Minibinder variants against a Nocardia DUF4145 domain-containing protein

The binder covered a largely helical surface of a DUF4145 domain-containing protein from Nocardia. A helix near the target's N terminus presented a nonpolar strip edged by polar residues, flanked by the following loop and by a helix near the C terminus. All structures were computed rather than measured, so every effect on binding should be read as a prediction.

Target sequence: MRVPKKNRLNTMRVLASAHPALRGSLLLNDIIHELNRIAAAERSDKTDSWLLKVLHTTRALDTSLKEVLAHKGWTPTDKKTGKPKFGLGAYLIELQIHGVLTPRQRDNFQKAIVDKRNRYMHQAGTMPNRLEANTILNEMDTCLSVIFTNT

Starting binder, with 64 residues and two helices facing the target: HLSKEEQKRVLTVQIEKLEAKIIKIAMTLLNAPDEDSEEEHRGLEELFKLVGILKGLVKELQAL

Backbone model:
């Protein structure tokens, strides 16, 4: 079990290191660090480690998408105010607008990653179980794979 | 004798080909259903090697 997850994270490190938006980014090492922290949390496999896995997963994804959007010159924008929007949900919408994600993919990643992460961020005593944390990690891997191969 | 512009074009093509190769190998590894196999180890070693080469080419392009 640990071996397939290790190879997946190693492959994501390589993809991030090769991607035009990330390989020249000042944030590349920070993204790699988050991926390393995911691997450490998987080895520990405790209740607190499952929450850390969710945290580091969503931080790696958020930073990666922000850098990809910046590299492309795509700015998530609030249609009512004309001002920039920030946050993983806004980044997913912008990627859909530019055709990198289908509407179904965007909706799935919103529900499977963003909405679940938000639940754990806003209420003390809420904790992911092992299955929930692993599901979020798998969806992050899928999301990054789609983004990195299509940008 | 290649001009700087011709050198830039050659390097850009080389980088693009290498990016495509890296993506192909990486997607194979990500879609693999399996555990730690010798093929997966060889694939990862190849990816690390190719990224090293890619970084060198990008540095050459930036230095022109």
């Amino acid at each position: 079990m640990r071996v397939p997850k290790k190879n997946r994270l190693n492959t994501m490190r390589v993809l991030a290191s090769a991607h035009p938006a990330l390989r020249g980014s000042l944030l590349l090492n920070d993204i790699i660090h988050e991926l390393n922290r995911i691997a450490a949390a998987e080895r520990s496999d405790k209740t607190d480690s499952w929450l850390l896995k969710v945290l580091h997963t969503t931080r790696a994804l958020d930073t990666s998408l922000k850098e990809v959007l910046a590299h492309k010159g795509w700015t998530p924008t609030d249609k009512k105010t004309g001002k920039p929007k920030f946050g993983l949900g806004a980044y997913l919408i912008e990627l859909q607008i530019h055709g990198v994600l289908t509407p179904r993919q965007r909706d799935n990643f919103q529900k499977a990653i963003v909405d679940k992460r938000n639940r754990y961020m806003h209420q003390a005593g809420t904790m992911p179980n092992r299955l929930e944390a692993n599901t979020i990690l798998n969806e992050m891997d899928t999301c990054l794979s789609v983004i990195f191969t299509n940008t | 004798h290649l001009s700087k512009e011709e050198q830039k074009r050659v390097l850009t093509v080389q980088i693009e080909k290498l990016e495509a190769k890296i993506i192909k190998i990486a997607m194979t590894l990500l879609n693999a259903p399996d555990e730690d196999s010798e093929e997966e180890h060889r694939g990862l070693e190849e990816l690390f090697k190719l990224v090293g080469i890619l970084k060198g080419l990008v540095k050459e392009l930036q230095a022109l």

Each candidate was made from, and compared with, the baseline, meaning the best design up to that point.

1. E16D shortened binder Glu16, a helix 1 residue with no steady target contact. Predicted affinity fell, and the baseline was kept. The variant could not be placed confidently on the target, and the contacts offered no explanation.

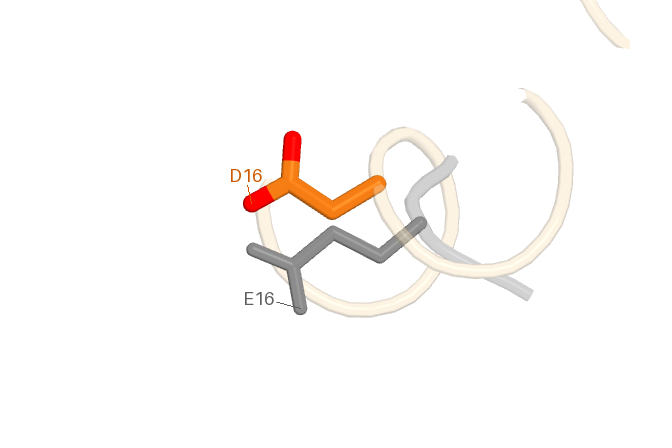
E16D, with the old side chain gray and the new one orange; target residues, blue in other close-ups, are too distant to be drawn. These views use one predicted model apiece and draw its polar contacts as dashes; the text goes by what most predictions agree on, which may be fewer bonds.

2. I23H replaced binder Ile23, which lay in helix 1 against target Thr149. The candidate scored below the baseline and was set aside. No reliable binding arrangement emerged, possibly because a polar ring substituted poorly for an aliphatic side chain.

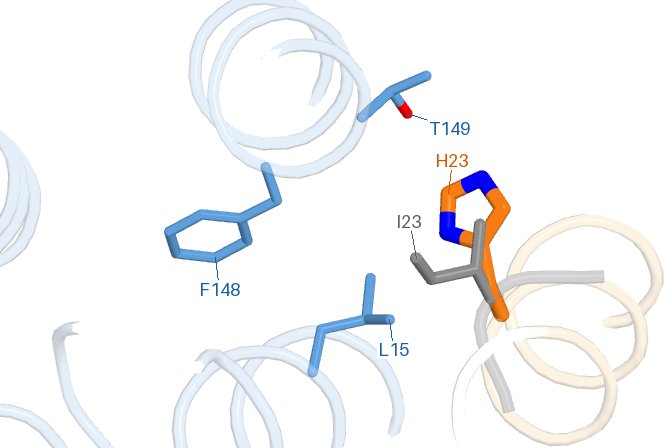
I23H with target Leu15, Phe148 and Thr149.

3. L44T altered binder Leu44 in helix 2, which rested on target Asn7 and Asn10. The mutation was predicted to diminish binding and was dropped. The modelled complex was uncertain, but threonine may have been too short to cover these asparagines.

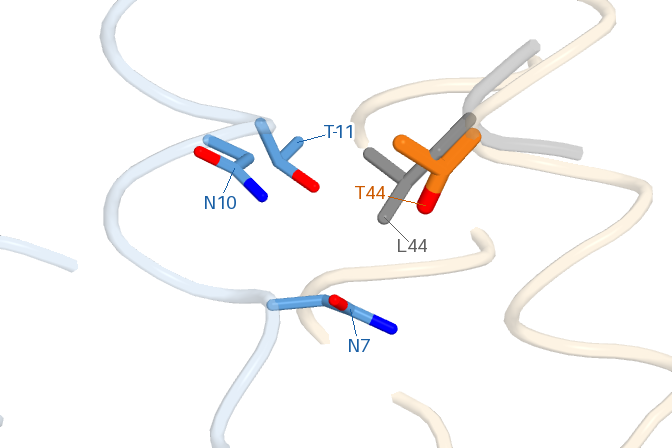
L44T with target Asn7, Asn10 and Thr11.

4. L30R replaced binder Leu30 in helix 1, which touched target Arg8, Thr11 and Met12. Predicted affinity rose sharply, and this candidate became the baseline. Arg30 formed a salt bridge with target Asp141 and hydrogen bonds to Thr11 and the backbones of Arg8 and Asp141, while still lying against Thr11. Binder Asp36 also gained a salt bridge with target Lys6. Arginine probably suited the site because its long stem preserved packing while its charged tip engaged polar groups that leucine could not.

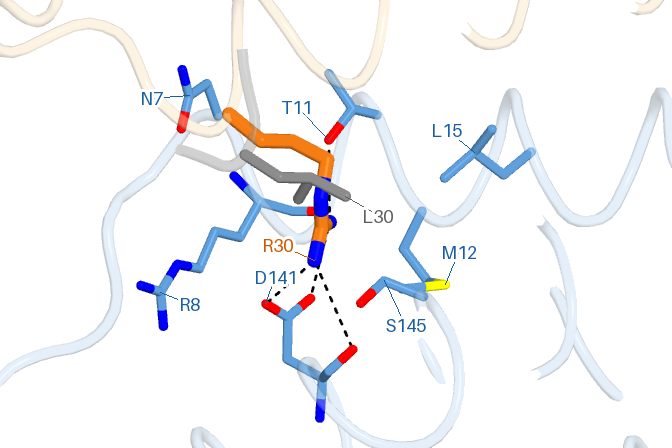
L30R with target residues including Arg8, Thr11, Met12 and Asp141.

5. A26G removed the methyl group of binder Ala26, which met target Leu15 from helix 1. The candidate scored far below the baseline and was discarded. Its position on the target was unresolved. Glycine may have left a gap over Leu15 and loosened the helix at the center of the interface.

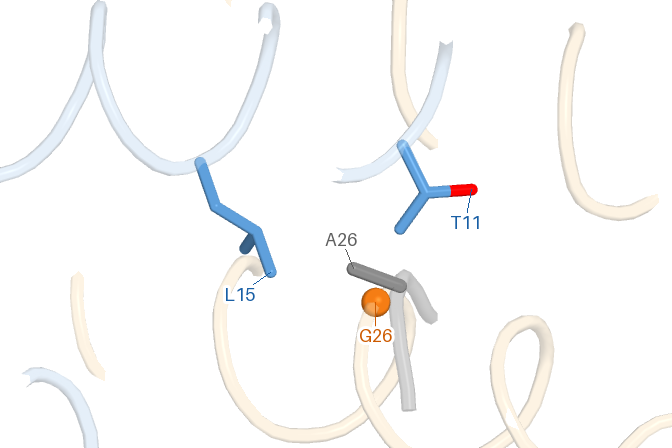
A26G with target Thr11 and Leu15.

6. M27V shortened binder Met27, a helix 1 contact for target Thr149. Predicted affinity was about the same, and methionine was retained. Val27 only grazed Thr149, and binder Ile23 lost its contact there, while binder Glu19 gained contacts with target Ala18 and Pro20. The gains and losses may have offset one another.

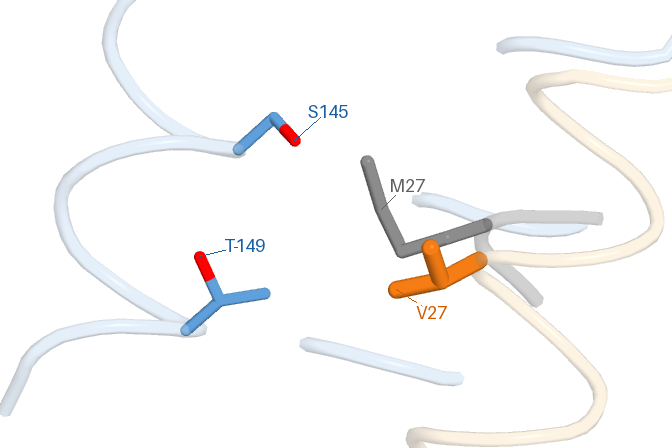
M27V with target Ser145 and Thr149.

7. R30H exchanged binder Arg30, with its polar bonds to target Arg8, Thr11 and Asp141, for histidine. It was strongly disfavored by the calculation, so arginine stayed. His30 touched all three residues and hydrogen-bonded to Asp141, but the salt bridge and the bonds to Arg8 and Thr11 were gone. Together with the leucine result, this suggested that the site rewarded reach and positive charge.

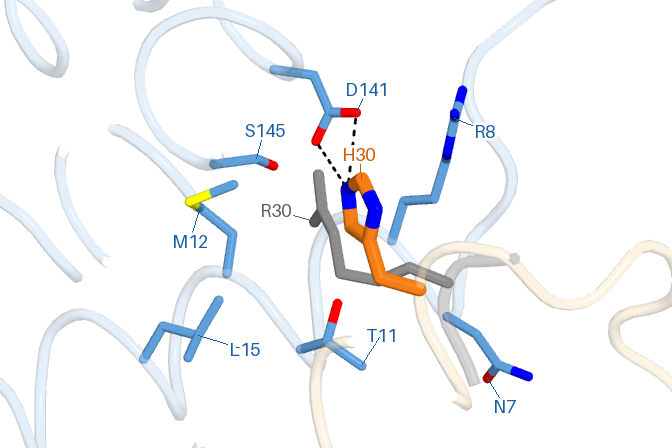
R30H with target residues including Arg8, Thr11 and Asp141.

8. L47A trimmed binder Leu47, which faced target Val14 from helix 2. The mutation was predicted to boost binding and was carried forward with L30R. Ala47 still touched Val14, binder Phe48 gained contact with target Arg13, and binder Ile23 shifted from target Thr149 to Leu15. Binder Glu19 also reached target Pro20. The smaller side chain may have let both helices settle more closely on the nonpolar strip.

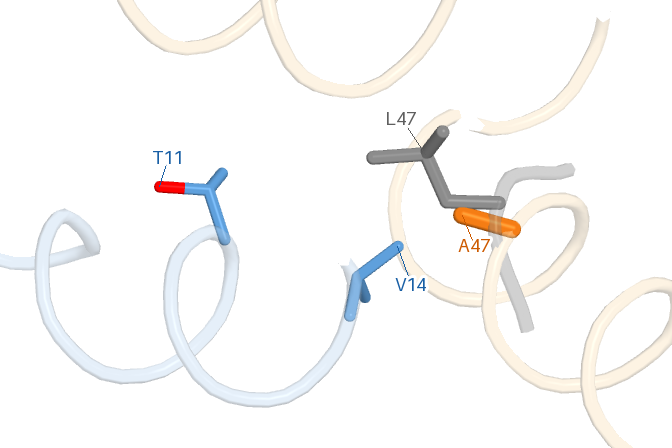
L47A with target Thr11 and Val14.

9. E16D was tested again, now on the L30R+L47A baseline, where binder Glu16 still lacked a steady partner. Predicted affinity was essentially unchanged, and the mutation was not kept. Asp16 made only marginal contact with target Arg23. The contrast with candidate 1 suggested that its effect depended on the rest of the binder.

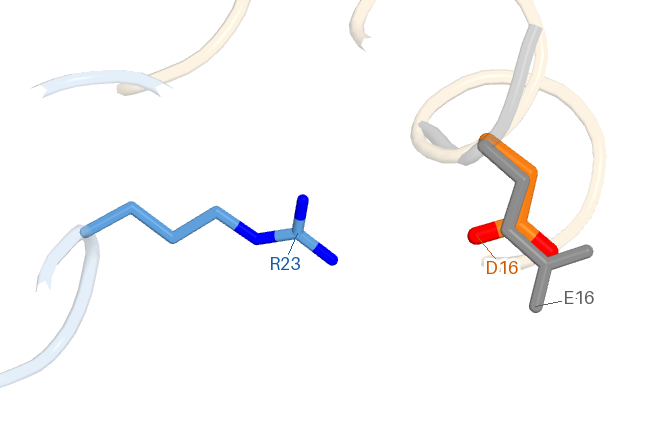
E16D with target Arg23.

10. L29V shortened binder Leu29 in helix 1, which leaned on target Thr11 and made a backbone hydrogen bond to Lys5. The candidate scored about level with the baseline, which was retained. Val29 kept the Thr11 contact, but the Lys5 bond disappeared, as did the salt bridge from binder Asp36 to target Lys6. Those polar links apparently contributed little.

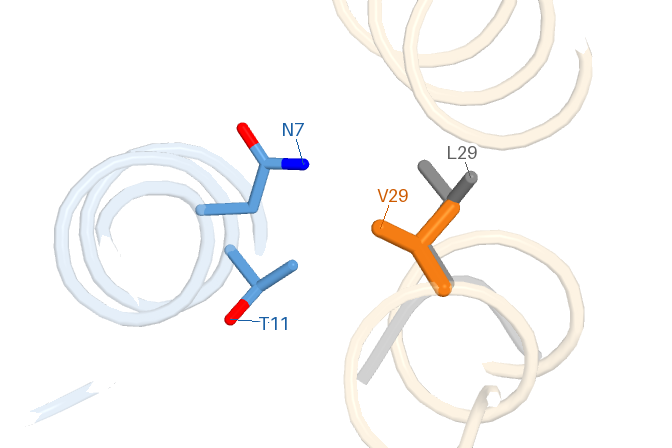
L29V with target Asn7 and Thr11.

11. L29F put an aromatic ring in place of the same leucine, next to target Thr11 and Lys5. Predicted affinity was lower, and leucine stayed. Phe29 merely brushed Lys5 and no longer rested on Thr11, while binder Arg30 traded its hydrogen bond to Thr11 for one to target Ser145. Since valine had been tolerated, the ring's bulk probably disturbed the fit around Thr11.

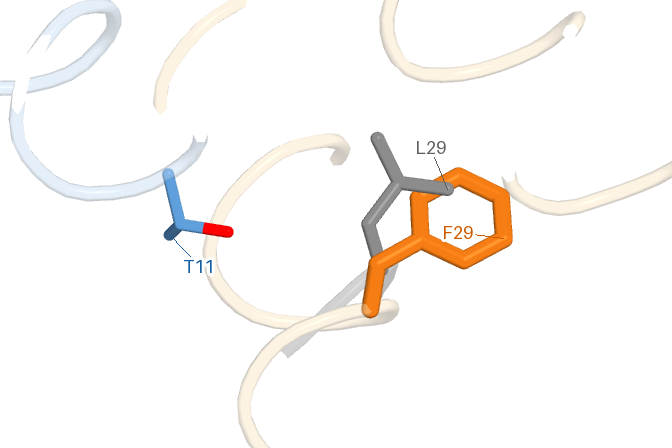
L29F with target Thr11.

12. E19G removed the side chain of binder Glu19 in helix 1, which touched target Pro20 and formed a salt bridge with Arg23. Predicted affinity was higher, making L30R+L47A+E19G the baseline. Gly19 itself hardly reached the target, but new contacts joined binder Ile15 to target Arg23, binder Ile23 to target Ala18, and binder Ala26 to target Val14. Closer packing along helix 1 may have outweighed the lost salt bridge.

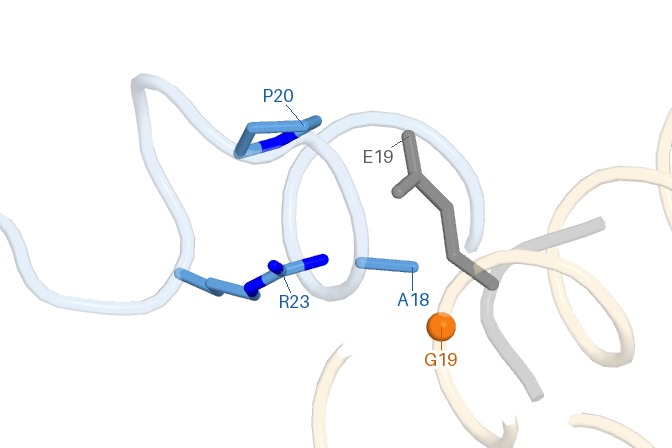
E19G with target Ala18, Pro20 and Arg23.

13. A26M enlarged binder Ala26, which now sat against target Val14 and Leu15. The mutation was disfavored by the calculation and dropped. Met26 added a contact with target Thr11, but binder Ile23 and Met27 lost Leu15, and binder Leu29 lost Thr11. Methionine seemed to prop its neighbors away from the target. With glycine also disfavored, the space appeared best suited to a methyl group.

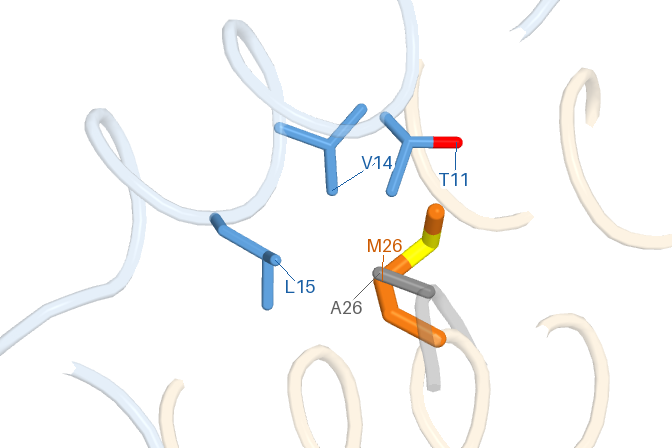
A26M with target Thr11, Val14 and Leu15.

14. I15D introduced a negative charge at binder Ile15, which met target Arg23 from helix 1. Predicted affinity held steady, and isoleucine was kept. Asp15 maintained the contact and added a salt bridge, and binder Leu54 also reached Arg23. The cost of stripping water from the charges may have cancelled their attraction.

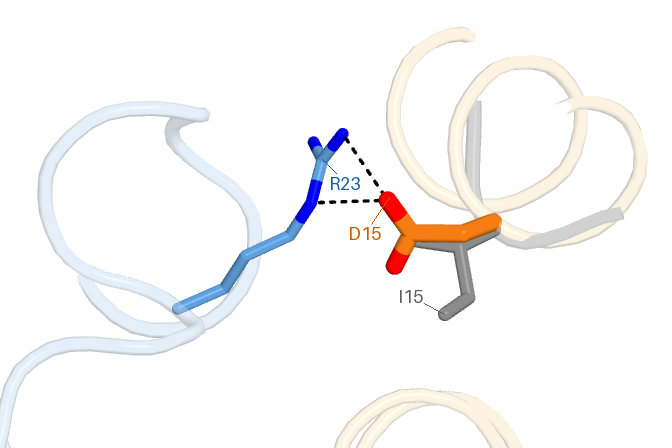
I15D with target Arg23.

15. I25M changed binder Ile25, a helix 1 residue without a consistent target partner. The candidate scored on a par with the baseline and was not adopted. Met25 likewise made no lasting contact, which probably accounted for the neutral result.

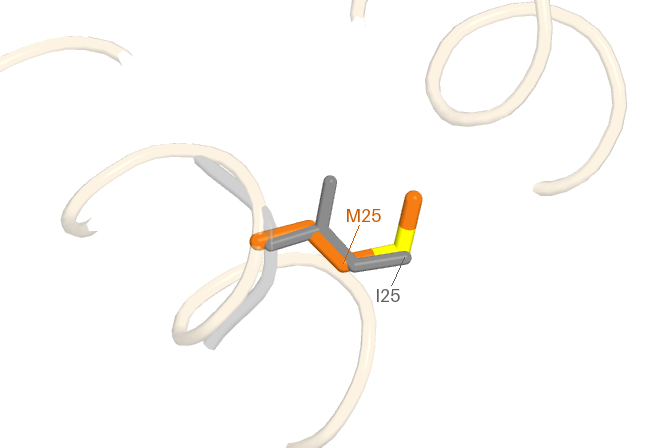
I25M, with no target residue near enough to be drawn.

16. V51I slightly enlarged binder Val51 in helix 2, which lay on target Val14 and Ser17. Predicted affinity was similar, so valine remained. Ile51 touched the same residues, and binder Leu54 gained contact with target Arg23. The site seemed to accommodate the extra carbon without benefiting from it.

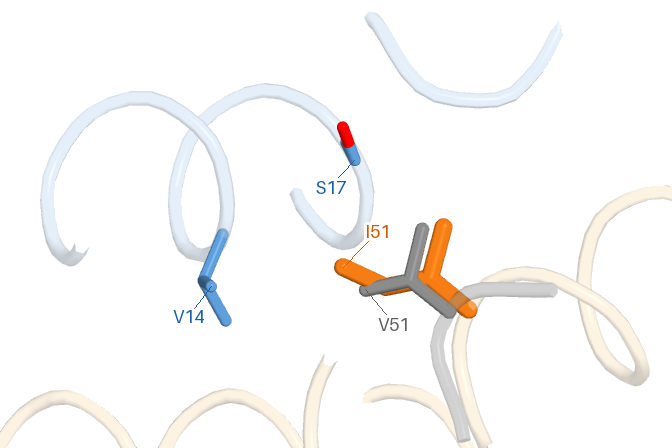
V51I with target Val14 and Ser17.

17. F48Y added a hydroxyl to binder Phe48 in helix 2, whose ring covered target Asn10, Arg13 and Val14. No appreciable change in binding was predicted, and the baseline stood. Tyr48 hydrogen-bonded to Asn10 and stayed on Val14 but gave up packing against Asn10 and Arg13, plausibly an even exchange.

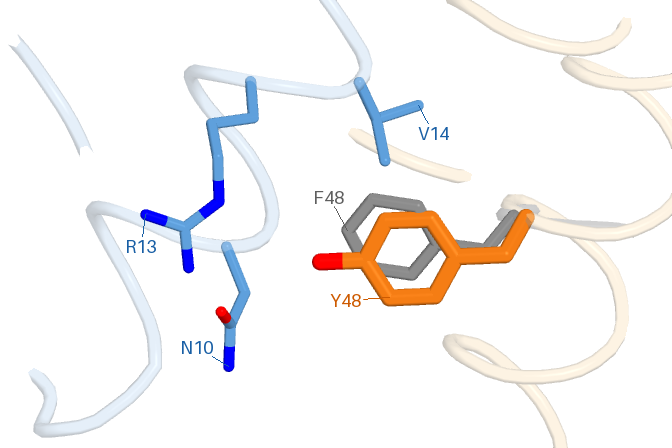
F48Y with target Asn10, Arg13 and Val14.

The best design overall was E19G+L30R+L47A, whose predicted affinity was far higher than that of the start and whose interface was modelled with confidence.

Final sequence: HLSKEEQKRVLTVQIEKLGAKIIKIAMTLRNAPDEDSEEEHRGLEEAFKLVGILKGLVKELQAL

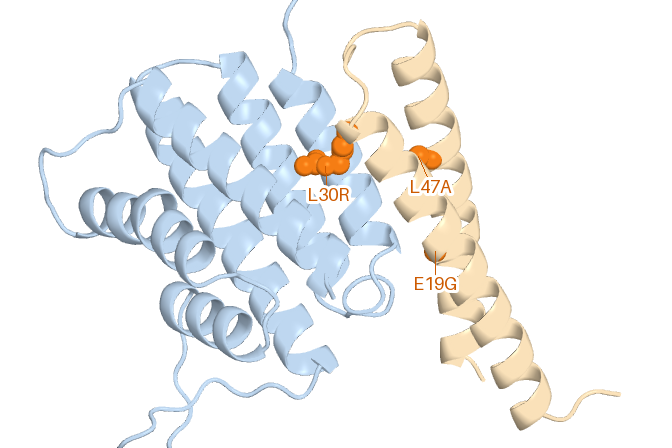
The final complex, with the target pale blue, the binder pale orange and the positions of E19G+L30R+L47A marked by orange spheres.

Against this target, the predictions most strongly favored arginine at binder position 30, where it could bond to target Thr11 and pair with Asp141; leucine and histidine scored far below it. Along the target strip of Val14, Leu15 and Ala18, they favored small binder residues: alanine at 26 and 47, and glycine at 19 near the loop. Larger nonpolar binder side chains surrounded these, with Ile22, Ile23, Met27 and Leu29 on helix 1 and Leu44, Phe48, Val51 and Leu54 on helix 2. Conservative changes were tolerated at 27, 48 and 51, as was valine at 29.

The predictions argued against glycine or methionine at binder position 26, histidine at 23, phenylalanine at 29 and threonine at 44. Salt bridges to target Arg23 brought no predicted advantage. Overall, the calculation favored a close, mostly nonpolar fit over the target's N-terminal helix, anchored by a long, positively charged side chain reaching Asp141.